Nanobody substitutions against a RelE/ParE family toxin

The target was a RelE/ParE family toxin from a type II toxin-antitoxin system, or possibly one domain of it. The binding site combined its N-terminal segment, a face formed by its helices, and the loop following those helices.

Target sequence: MEVFRMTIKDDIKAINKDIFEAKNWEQMVQRTKYWVVKLKNIYPDYNFKTYFKPLRDRNIIFIDYKVKGVY

Starting nanobody: EVQLVESGGGLVQAGESLRLSCAASGSTDDIKEWGWYRQPPGKQREGVAAIRLAGTTKYAESVKGRFAISKANAKNTVYLQMNSLRPEDTAVYYCKVEGARSSYWGQGTQVTVSS

This is the structural model for those sequences.
Amino acid sequence: MEVFRMTIKDDIKAINKDIFEAKNWEQMVQRTKYWVVKLKNIYPDYNFKTYFKPLRDRNIIFIDYKVKGVY
Amino acid sequence: EVQLVESGGGLVQAGESLRLSCAASGSTDDIKEWGWYRQPPGKQREGVAAIRLAGTTKYAESVKGRFAISKANAKNTVYLQMNSLRPEDTAVYYCKVEGARSSYWGQGTQVTVSS
């Protein structure tokens, strides 16, 4: 059986690309909120944080993740 | 509890096209991957195409360039557009969804490609 192997890392990369491609700040914020909710449902064993990064011509948001601590 | 209903299979001639549909219902908010698999006569089930959360797609090499997977989010429906069909594409095609904790399979739809 051929198996397609994709991980949370692959999903986060694609999601951050979608967020980065937003046409304006309002859309970027809306996409980020949508994806954070979606990711929490899909990957309940992970915590997700949003980060602000200033670029030369605009500011961007991206999402990162950590495995929830056992302790 | 995700229910999958496949449709669109049938008998076609080589070189023709067919579009499969897979409608999902139930608790779909934790689905991370939608995929199509197939089982040719006398062979093991194999992956055909998959689409992930942000629209990233993957294809088996044997179908790349001929098949296209897509998803209509508003309908919770995934499609497989199959072009330039060949006799070796003959198989039962299965829809699969992968959620956070469980996978779900459809019942399958027969595709038969005559030479």

Nothing here was measured experimentally: the structures and the effects on binding are all computational predictions. Residues are numbered sequentially along each chain, not by an antibody scheme. Each mutant was built on the incumbent, the best design so far, and compared with it.

1. Changing alanine 54 to proline in CDR2 made essentially no difference to the prediction. Proline lay against the same target residues as alanine had: Ala14, Ile15 and Trp35. The binder's neighbouring Leu53 traded the target's Asp11 and Ile42 for Lys38, so the ring seemed to fit without a net benefit. Alanine stayed.

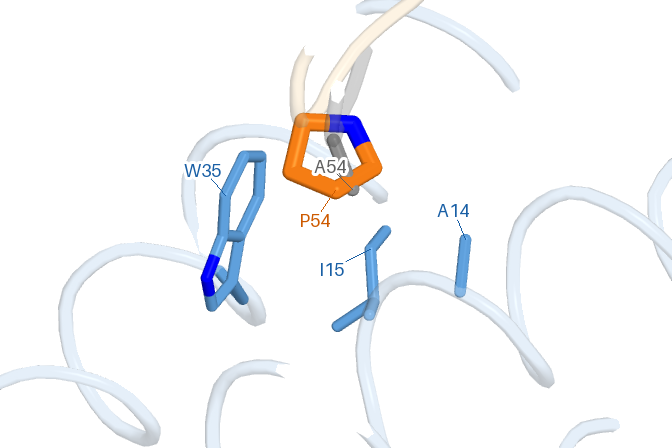
Alanine 54 to proline, with the old side chain in gray, the new one in orange, and the target's Ala14, Ile15 and Trp35 in blue. Each close-up shows one of several predicted models, with close polar atoms joined by dashes; a bond that most other predictions lack is treated as absent in the text.

2. Aspartate 29 to tryptophan, in CDR1, came out level with the incumbent in the prediction. Aspartate had only grazed the target's Lys38, Asn41 and Ile42. Tryptophan spread across Tyr34, Val37, Lys38 and Asn41 and made a backbone hydrogen bond to Lys38. Covering more of this helix brought no evident gain, and the substitution was dropped.

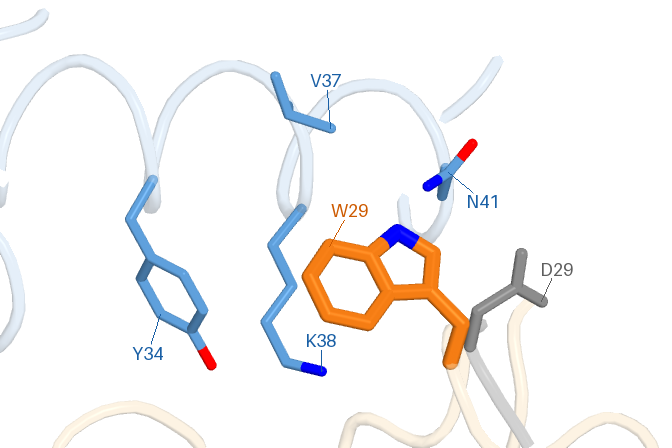
Aspartate 29 to tryptophan, beside the target's Tyr34, Val37, Lys38 and Asn41.

3. Lysine 58 to glutamate, in CDR2, was predicted to stabilize the complex. Glutamate kept lysine's contact with the target's Phe4 and added a hydrogen bond to the backbone of Arg5, while the binder's Arg52 gained one to the backbone of Met6. A carboxylate can accept a bond from a backbone NH, as lysine cannot, which probably suited this segment. The mutant became the incumbent.

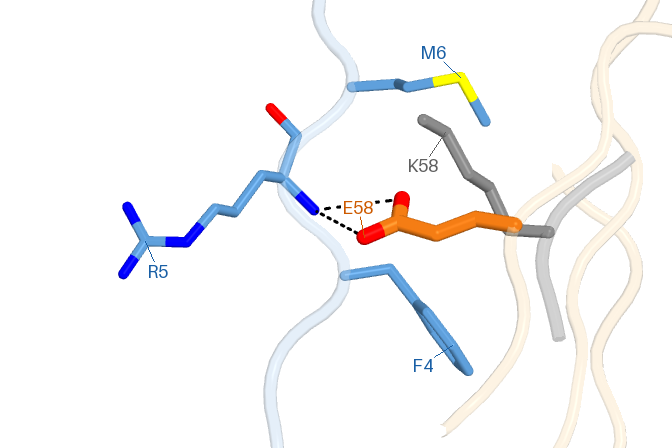
Lysine 58 to glutamate, with the target's Phe4, Arg5 and Met6.

4. With alanine 54 changed to tryptophan, the design came out far behind in the prediction. Alanine had nestled against the target's Ala14, Ile15 and Trp35, whereas the mutant could not be placed reliably on the target. Since proline had been tolerated, the likeliest explanation was too little room for an indole.

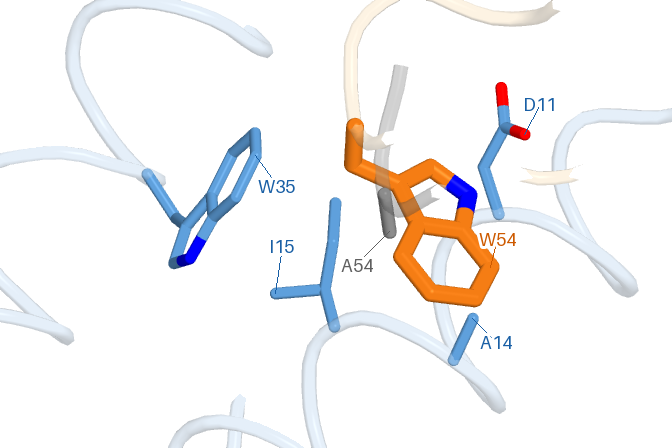
Alanine 54 to tryptophan, near the target's Asp11, Ala14, Ile15 and Trp35.

5. Aspartate 29 to asparagine, together with alanine 50 to leucine in CDR2, was predicted to destabilize the complex severely. Asparagine remained as marginal as aspartate, and leucine did not maintain alanine's contact with the target's Phe4. The binder also lost Tyr37's contact with Phe4, Glu58's bond to the Arg5 backbone, and Arg101's salt bridge to the target's Asp45. Crowding around Phe4 was plausible, but neither substitution was tried alone.

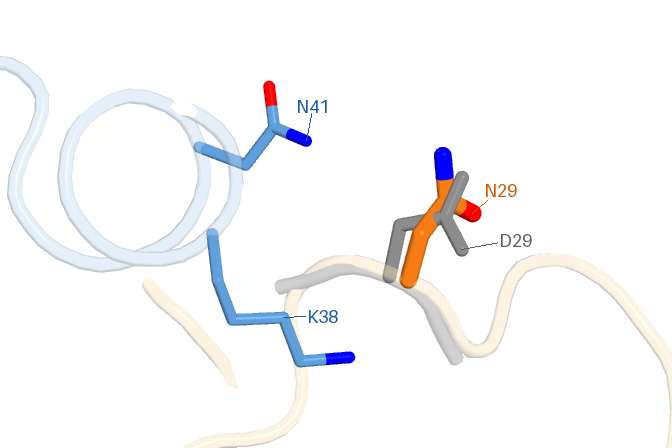
Aspartate 29 to asparagine, with the target's Lys38 and Asn41.

6. Glutamate 33 to glutamine, in CDR1, came out ahead in the prediction. Glutamate had hardly reached the target's Phe4, but glutamine settled against it. A neutral amide is cheaper to shield from water than a carboxylate of similar size, which may have helped beside an aromatic ring. Gln33 joined Glu58 in the incumbent.

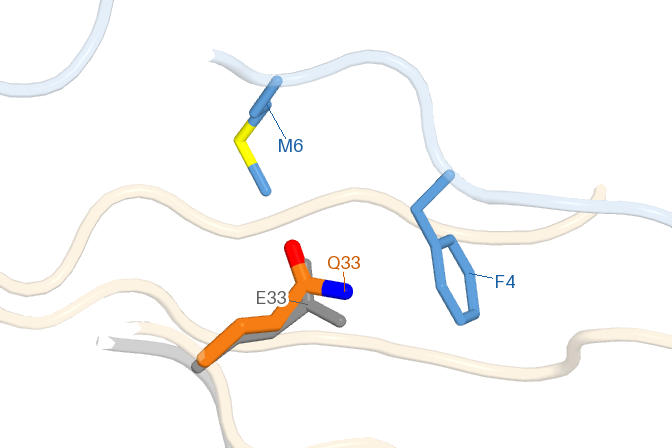
Glutamate 33 to glutamine, near the target's Phe4 and Met6.

7. Alanine 54 to proline, tried on this new background, left the predicted stability about the same. Alanine had touched the target's Ala14 and Trp35, and proline touched Asp11, Ala14 and Ile15. Elsewhere the binder's Gln33 left Phe4, and its Tyr37 and Arg45 left Met1. The incumbent was unchanged.

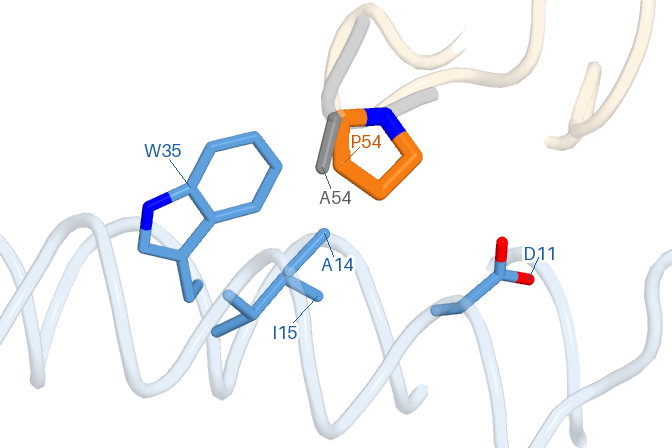
Alanine 54 to proline, with the target's Asp11, Ala14, Ile15 and Trp35.

8. A double mutant in CDR2, arginine 52 to glutamine and glutamate 58 to alanine, fell far behind in the prediction. Arg52 had formed a salt bridge with the target's Asp11 and hydrogen bonds to Tyr43 and the Met6 backbone, while Glu58 had bonded to the Arg5 backbone. With both replaced, no dependable binding arrangement emerged. Losing this polar network was the probable cause, though the damage could not be apportioned.

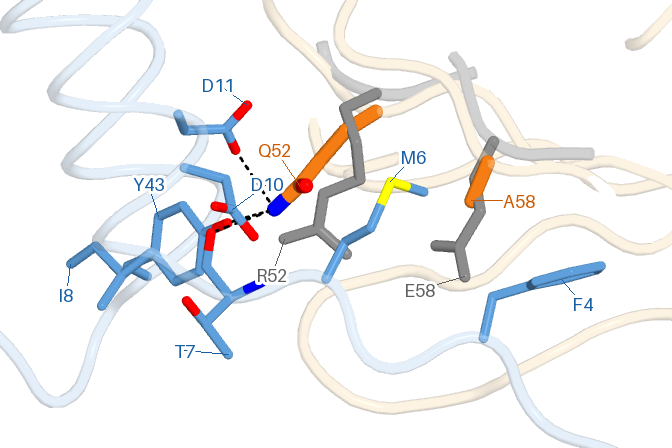
Arginine 52 to glutamine and glutamate 58 to alanine, with target residues including Phe4, Met6, Asp11 and Tyr43.

9. Glutamate 58 to leucine was predicted to destabilize the complex. Leucine still touched the target's Phe4 and Met6 but lost Arg5, including the backbone hydrogen bond. New contacts from the binder's residues 28 to 30 to the target's Lys38 and Asn41 did not compensate. Hydrophobic contact alone was apparently not enough at position 58, so glutamate stayed.

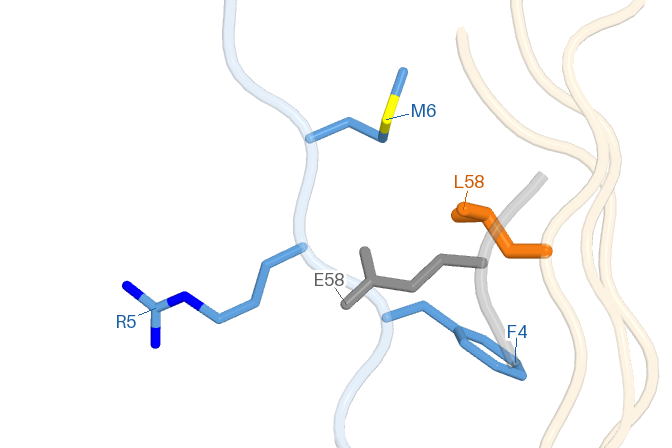
Glutamate 58 to leucine, against the target's Phe4, Arg5 and Met6.

10. The prediction was essentially unmoved by aspartate 29 to alanine. In place of aspartate's glancing contacts came a backbone hydrogen bond to the target's Lys38, while the binder's Gln33 slipped off Phe4. The carboxylate seemed dispensable, but removing it gave no advantage and alanine was not kept.

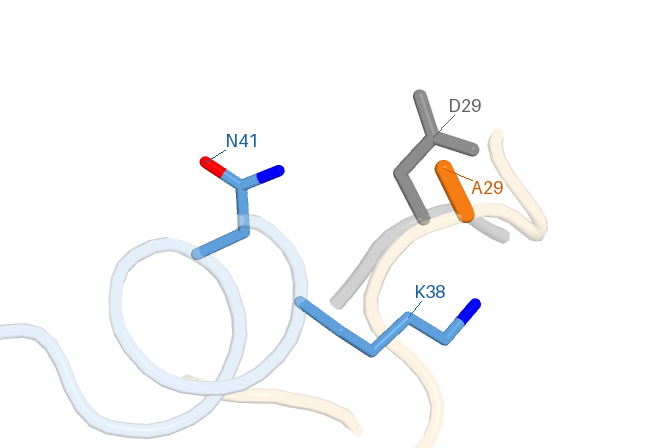
Aspartate 29 to alanine, beside the target's Lys38 and Asn41.

11. Glutamine 33 to tyrosine came out far behind in the prediction. An aromatic ring might have stacked with the target's Phe4, yet tyrosine only brushed it where glutamine had rested against it. The binder's Arg45 also lost the target's Met1, and Arg52 lost Thr7. The ring may have been too bulky or rigid for this position.

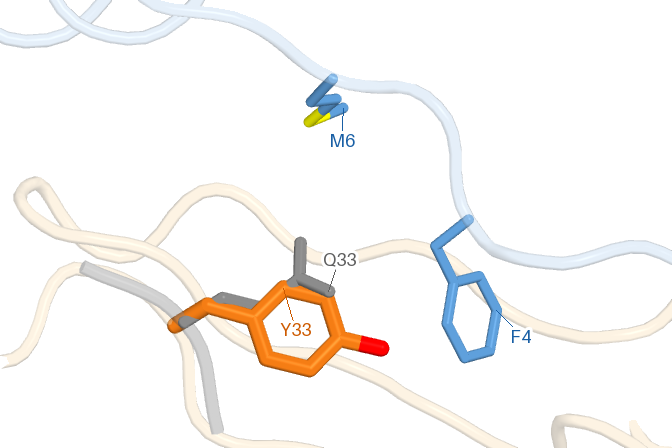
Glutamine 33 to tyrosine, near the target's Phe4 and Met6.

12. A large destabilization of the complex was predicted for glutamate 58 to arginine. Arginine retained only the target's Phe4, giving up Arg5, Met6 and the backbone bond, and the binder's Lys32, Gln33 and Arg52 each shed contact too. Like the original lysine, it put a positive hydrogen-bond donor near the target's Arg5, where an acceptor appeared to be favored.

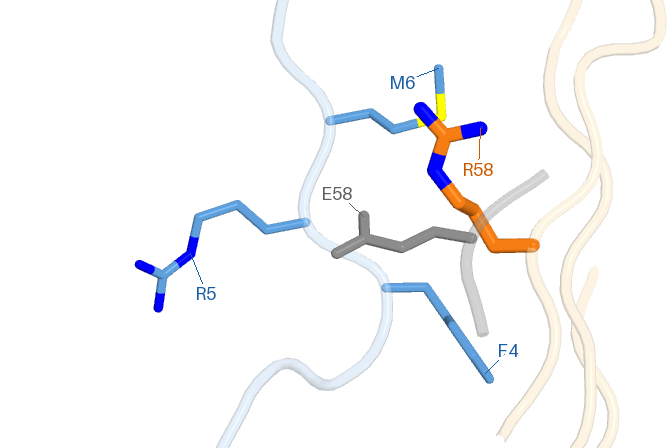
Glutamate 58 to arginine, with the target's Phe4, Arg5 and Met6.

13. Aspartate 29 to histidine was neither ahead nor behind in the prediction. Like tryptophan and alanine, histidine made a backbone hydrogen bond to the target's Lys38 that aspartate had lacked. The binder's Gln33 and Tyr37 lost Phe4 and Met1, respectively. The bond again brought no net gain, and the incumbent stood.

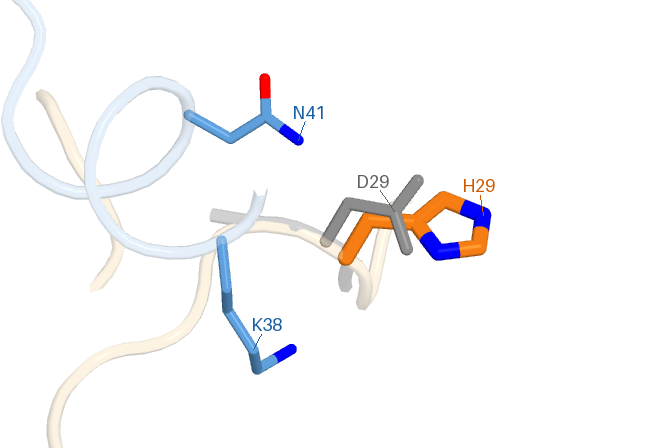
Aspartate 29 to histidine, beside the target's Lys38 and Asn41.

14. Arginine 52 to lysine was predicted to destabilize the complex greatly. Lysine still touched the target's Met6 but lost Thr7, the Asp11 salt bridge, and the hydrogen bonds to Tyr43 and the Met6 backbone. Positive charge alone did not suffice. Arginine's longer reach and broad guanidinium group were probably needed to engage these partners at once.

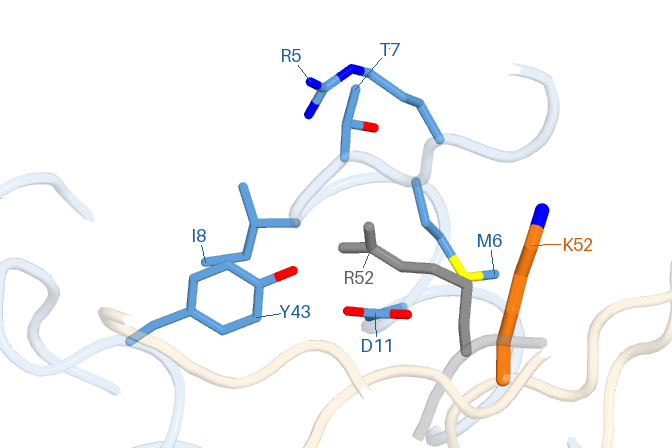
Arginine 52 to lysine, among target residues including Met6, Thr7, Asp11 and Tyr43.

15. With aspartate 29 changed to phenylalanine, the mutant came out ahead in the prediction. Phenylalanine had no persistent contact with the target, not even aspartate's marginal ones. Instead, the binder's Asp30 gained a salt bridge to the target's Lys38 and a hydrogen bond to Asn41, while some contacts with Met1 and Phe4 disappeared. The benefit may have come indirectly through the shape of CDR1, but the contacts did not explain why tryptophan and histidine had not done likewise. Phe29 was carried forward.

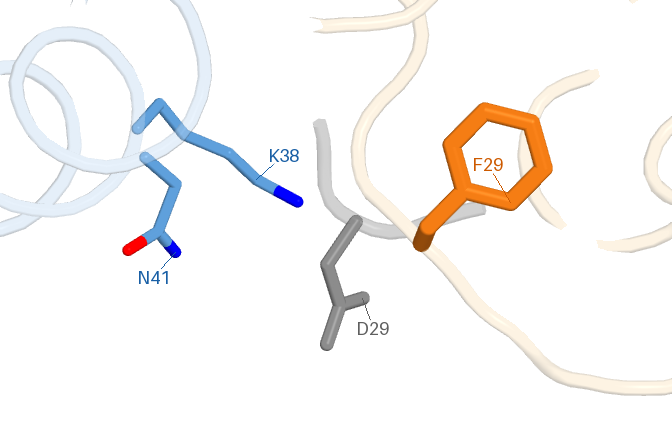
Aspartate 29 to phenylalanine, near the target's Lys38 and Asn41.

16. Leucine 53 to phenylalanine and alanine 54 to proline, made together in CDR2, were predicted to stabilize the complex. Leucine had touched the target's Asp11 and Trp35, and phenylalanine also reached Ile15, Leu39, Ile42 and Tyr43. Proline added Asp11 and Ile15 to alanine's Ala14 and Trp35. The binder's Phe29 now met Asn41, and Asp30's new contacts vanished. Proline alone had been neutral on earlier backgrounds, which pointed to better filling of a hydrophobic pocket by Phe53, although cooperation remained possible. Both entered the incumbent.

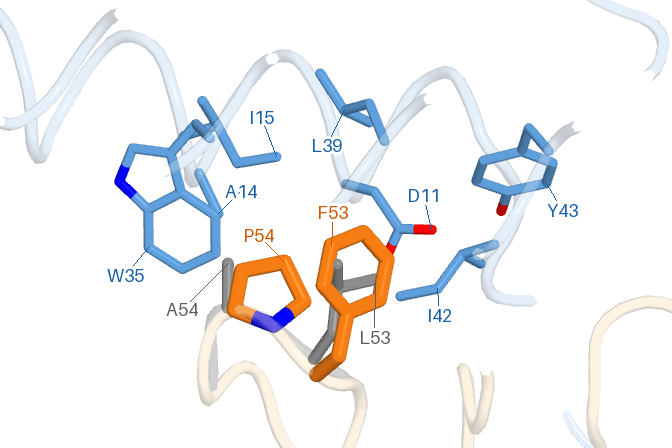
Leucine 53 to phenylalanine and alanine 54 to proline, against the target's Asp11, Ala14, Ile15, Trp35, Leu39, Ile42 and Tyr43.

17. Arginine 52 to phenylalanine put the design far behind in the prediction. The ring lay along the target's Phe4, Arg5 and Met6 but could not reproduce arginine's bonds to Asp11, Tyr43 or the Met6 backbone. The binder's Glu58 also lost its bond to the Arg5 backbone, although Gln33 gained one to that of Phe4. As with lysine, the broken polar network was the likely cause.

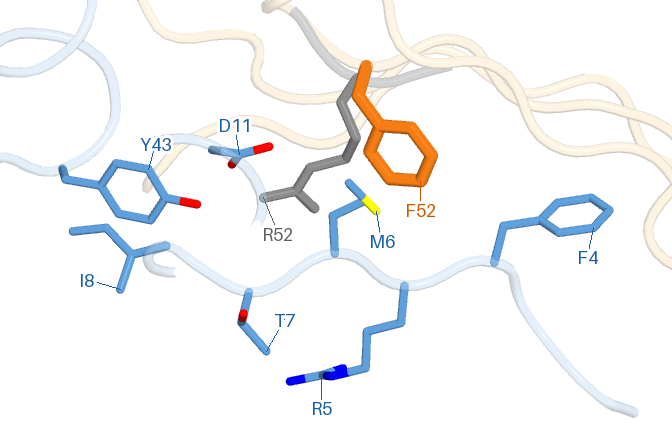
Arginine 52 to phenylalanine, with target residues including Phe4, Arg5, Met6, Asp11 and Tyr43.

18. For phenylalanine 53 to proline, the prediction was a less stable complex. Proline touched only the target's Trp35 and Lys38, abandoning Asp11, Ile15, Leu39, Ile42 and Tyr43. Small gains by the binder's Phe29, Gln33 and Arg52 did not make up for it. The short ring presumably left the pocket underfilled, and phenylalanine stayed.

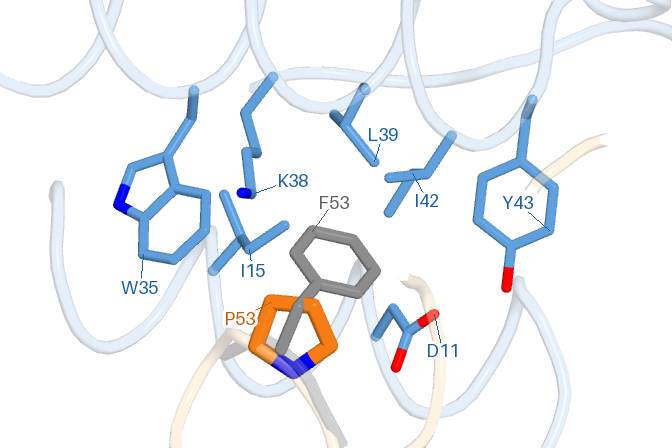
Phenylalanine 53 to proline, with the target's Asp11, Ile15, Trp35, Lys38, Leu39, Ile42 and Tyr43.

The best design overall was mutant 16, carrying Phe29, Gln33, Phe53, Pro54 and Glu58. It came out far ahead of the starting nanobody in the prediction, and its interface was modelled with confidence.

Final nanobody: EVQLVESGGGLVQAGESLRLSCAASGSTFDIKQWGWYRQPPGKQREGVAAIRFPGTTEYAESVKGRFAISKANAKNTVYLQMNSLRPEDTAVYYCKVEGARSSYWGQGTQVTVSS

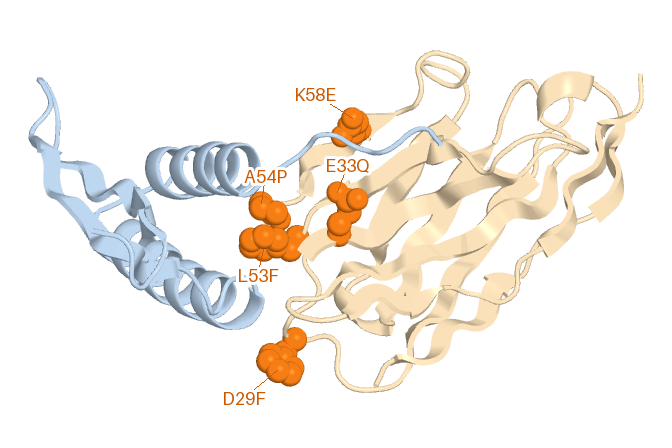
The final complex, with the target in pale blue, the binder in pale orange, and side chains that differ from the start as orange spheres.

Against this target, the predictions favored an interface centred on CDR2. Binder position 52 called for arginine, linking the target's Asp11, Tyr43 and Met6 backbone. Position 58 did best with glutamate, bonding to the backbone of the target's Arg5 and Met6. Position 53 suited a large hydrophobic ring among the target's Ile15, Trp35, Leu39, Ile42 and Tyr43, while position 54 accepted a compact alanine or proline.

Around the target's Phe4, the predictions favored glutamine at binder position 33, and alanine at 50 was the safer choice. Position 29 was permissive, with phenylalanine preferred for unclear reasons. The binder's Lys32 and Ala100 against the target's Ile42, and its framework Tyr37 and Gly47 at the target's N-terminus, also contributed contacts but were never varied.

The changes to avoid, on these predictions, were replacing Arg52 even with lysine, a positive or purely hydrophobic side chain at 58, proline at 53, and bulky aromatics at 33 or 54.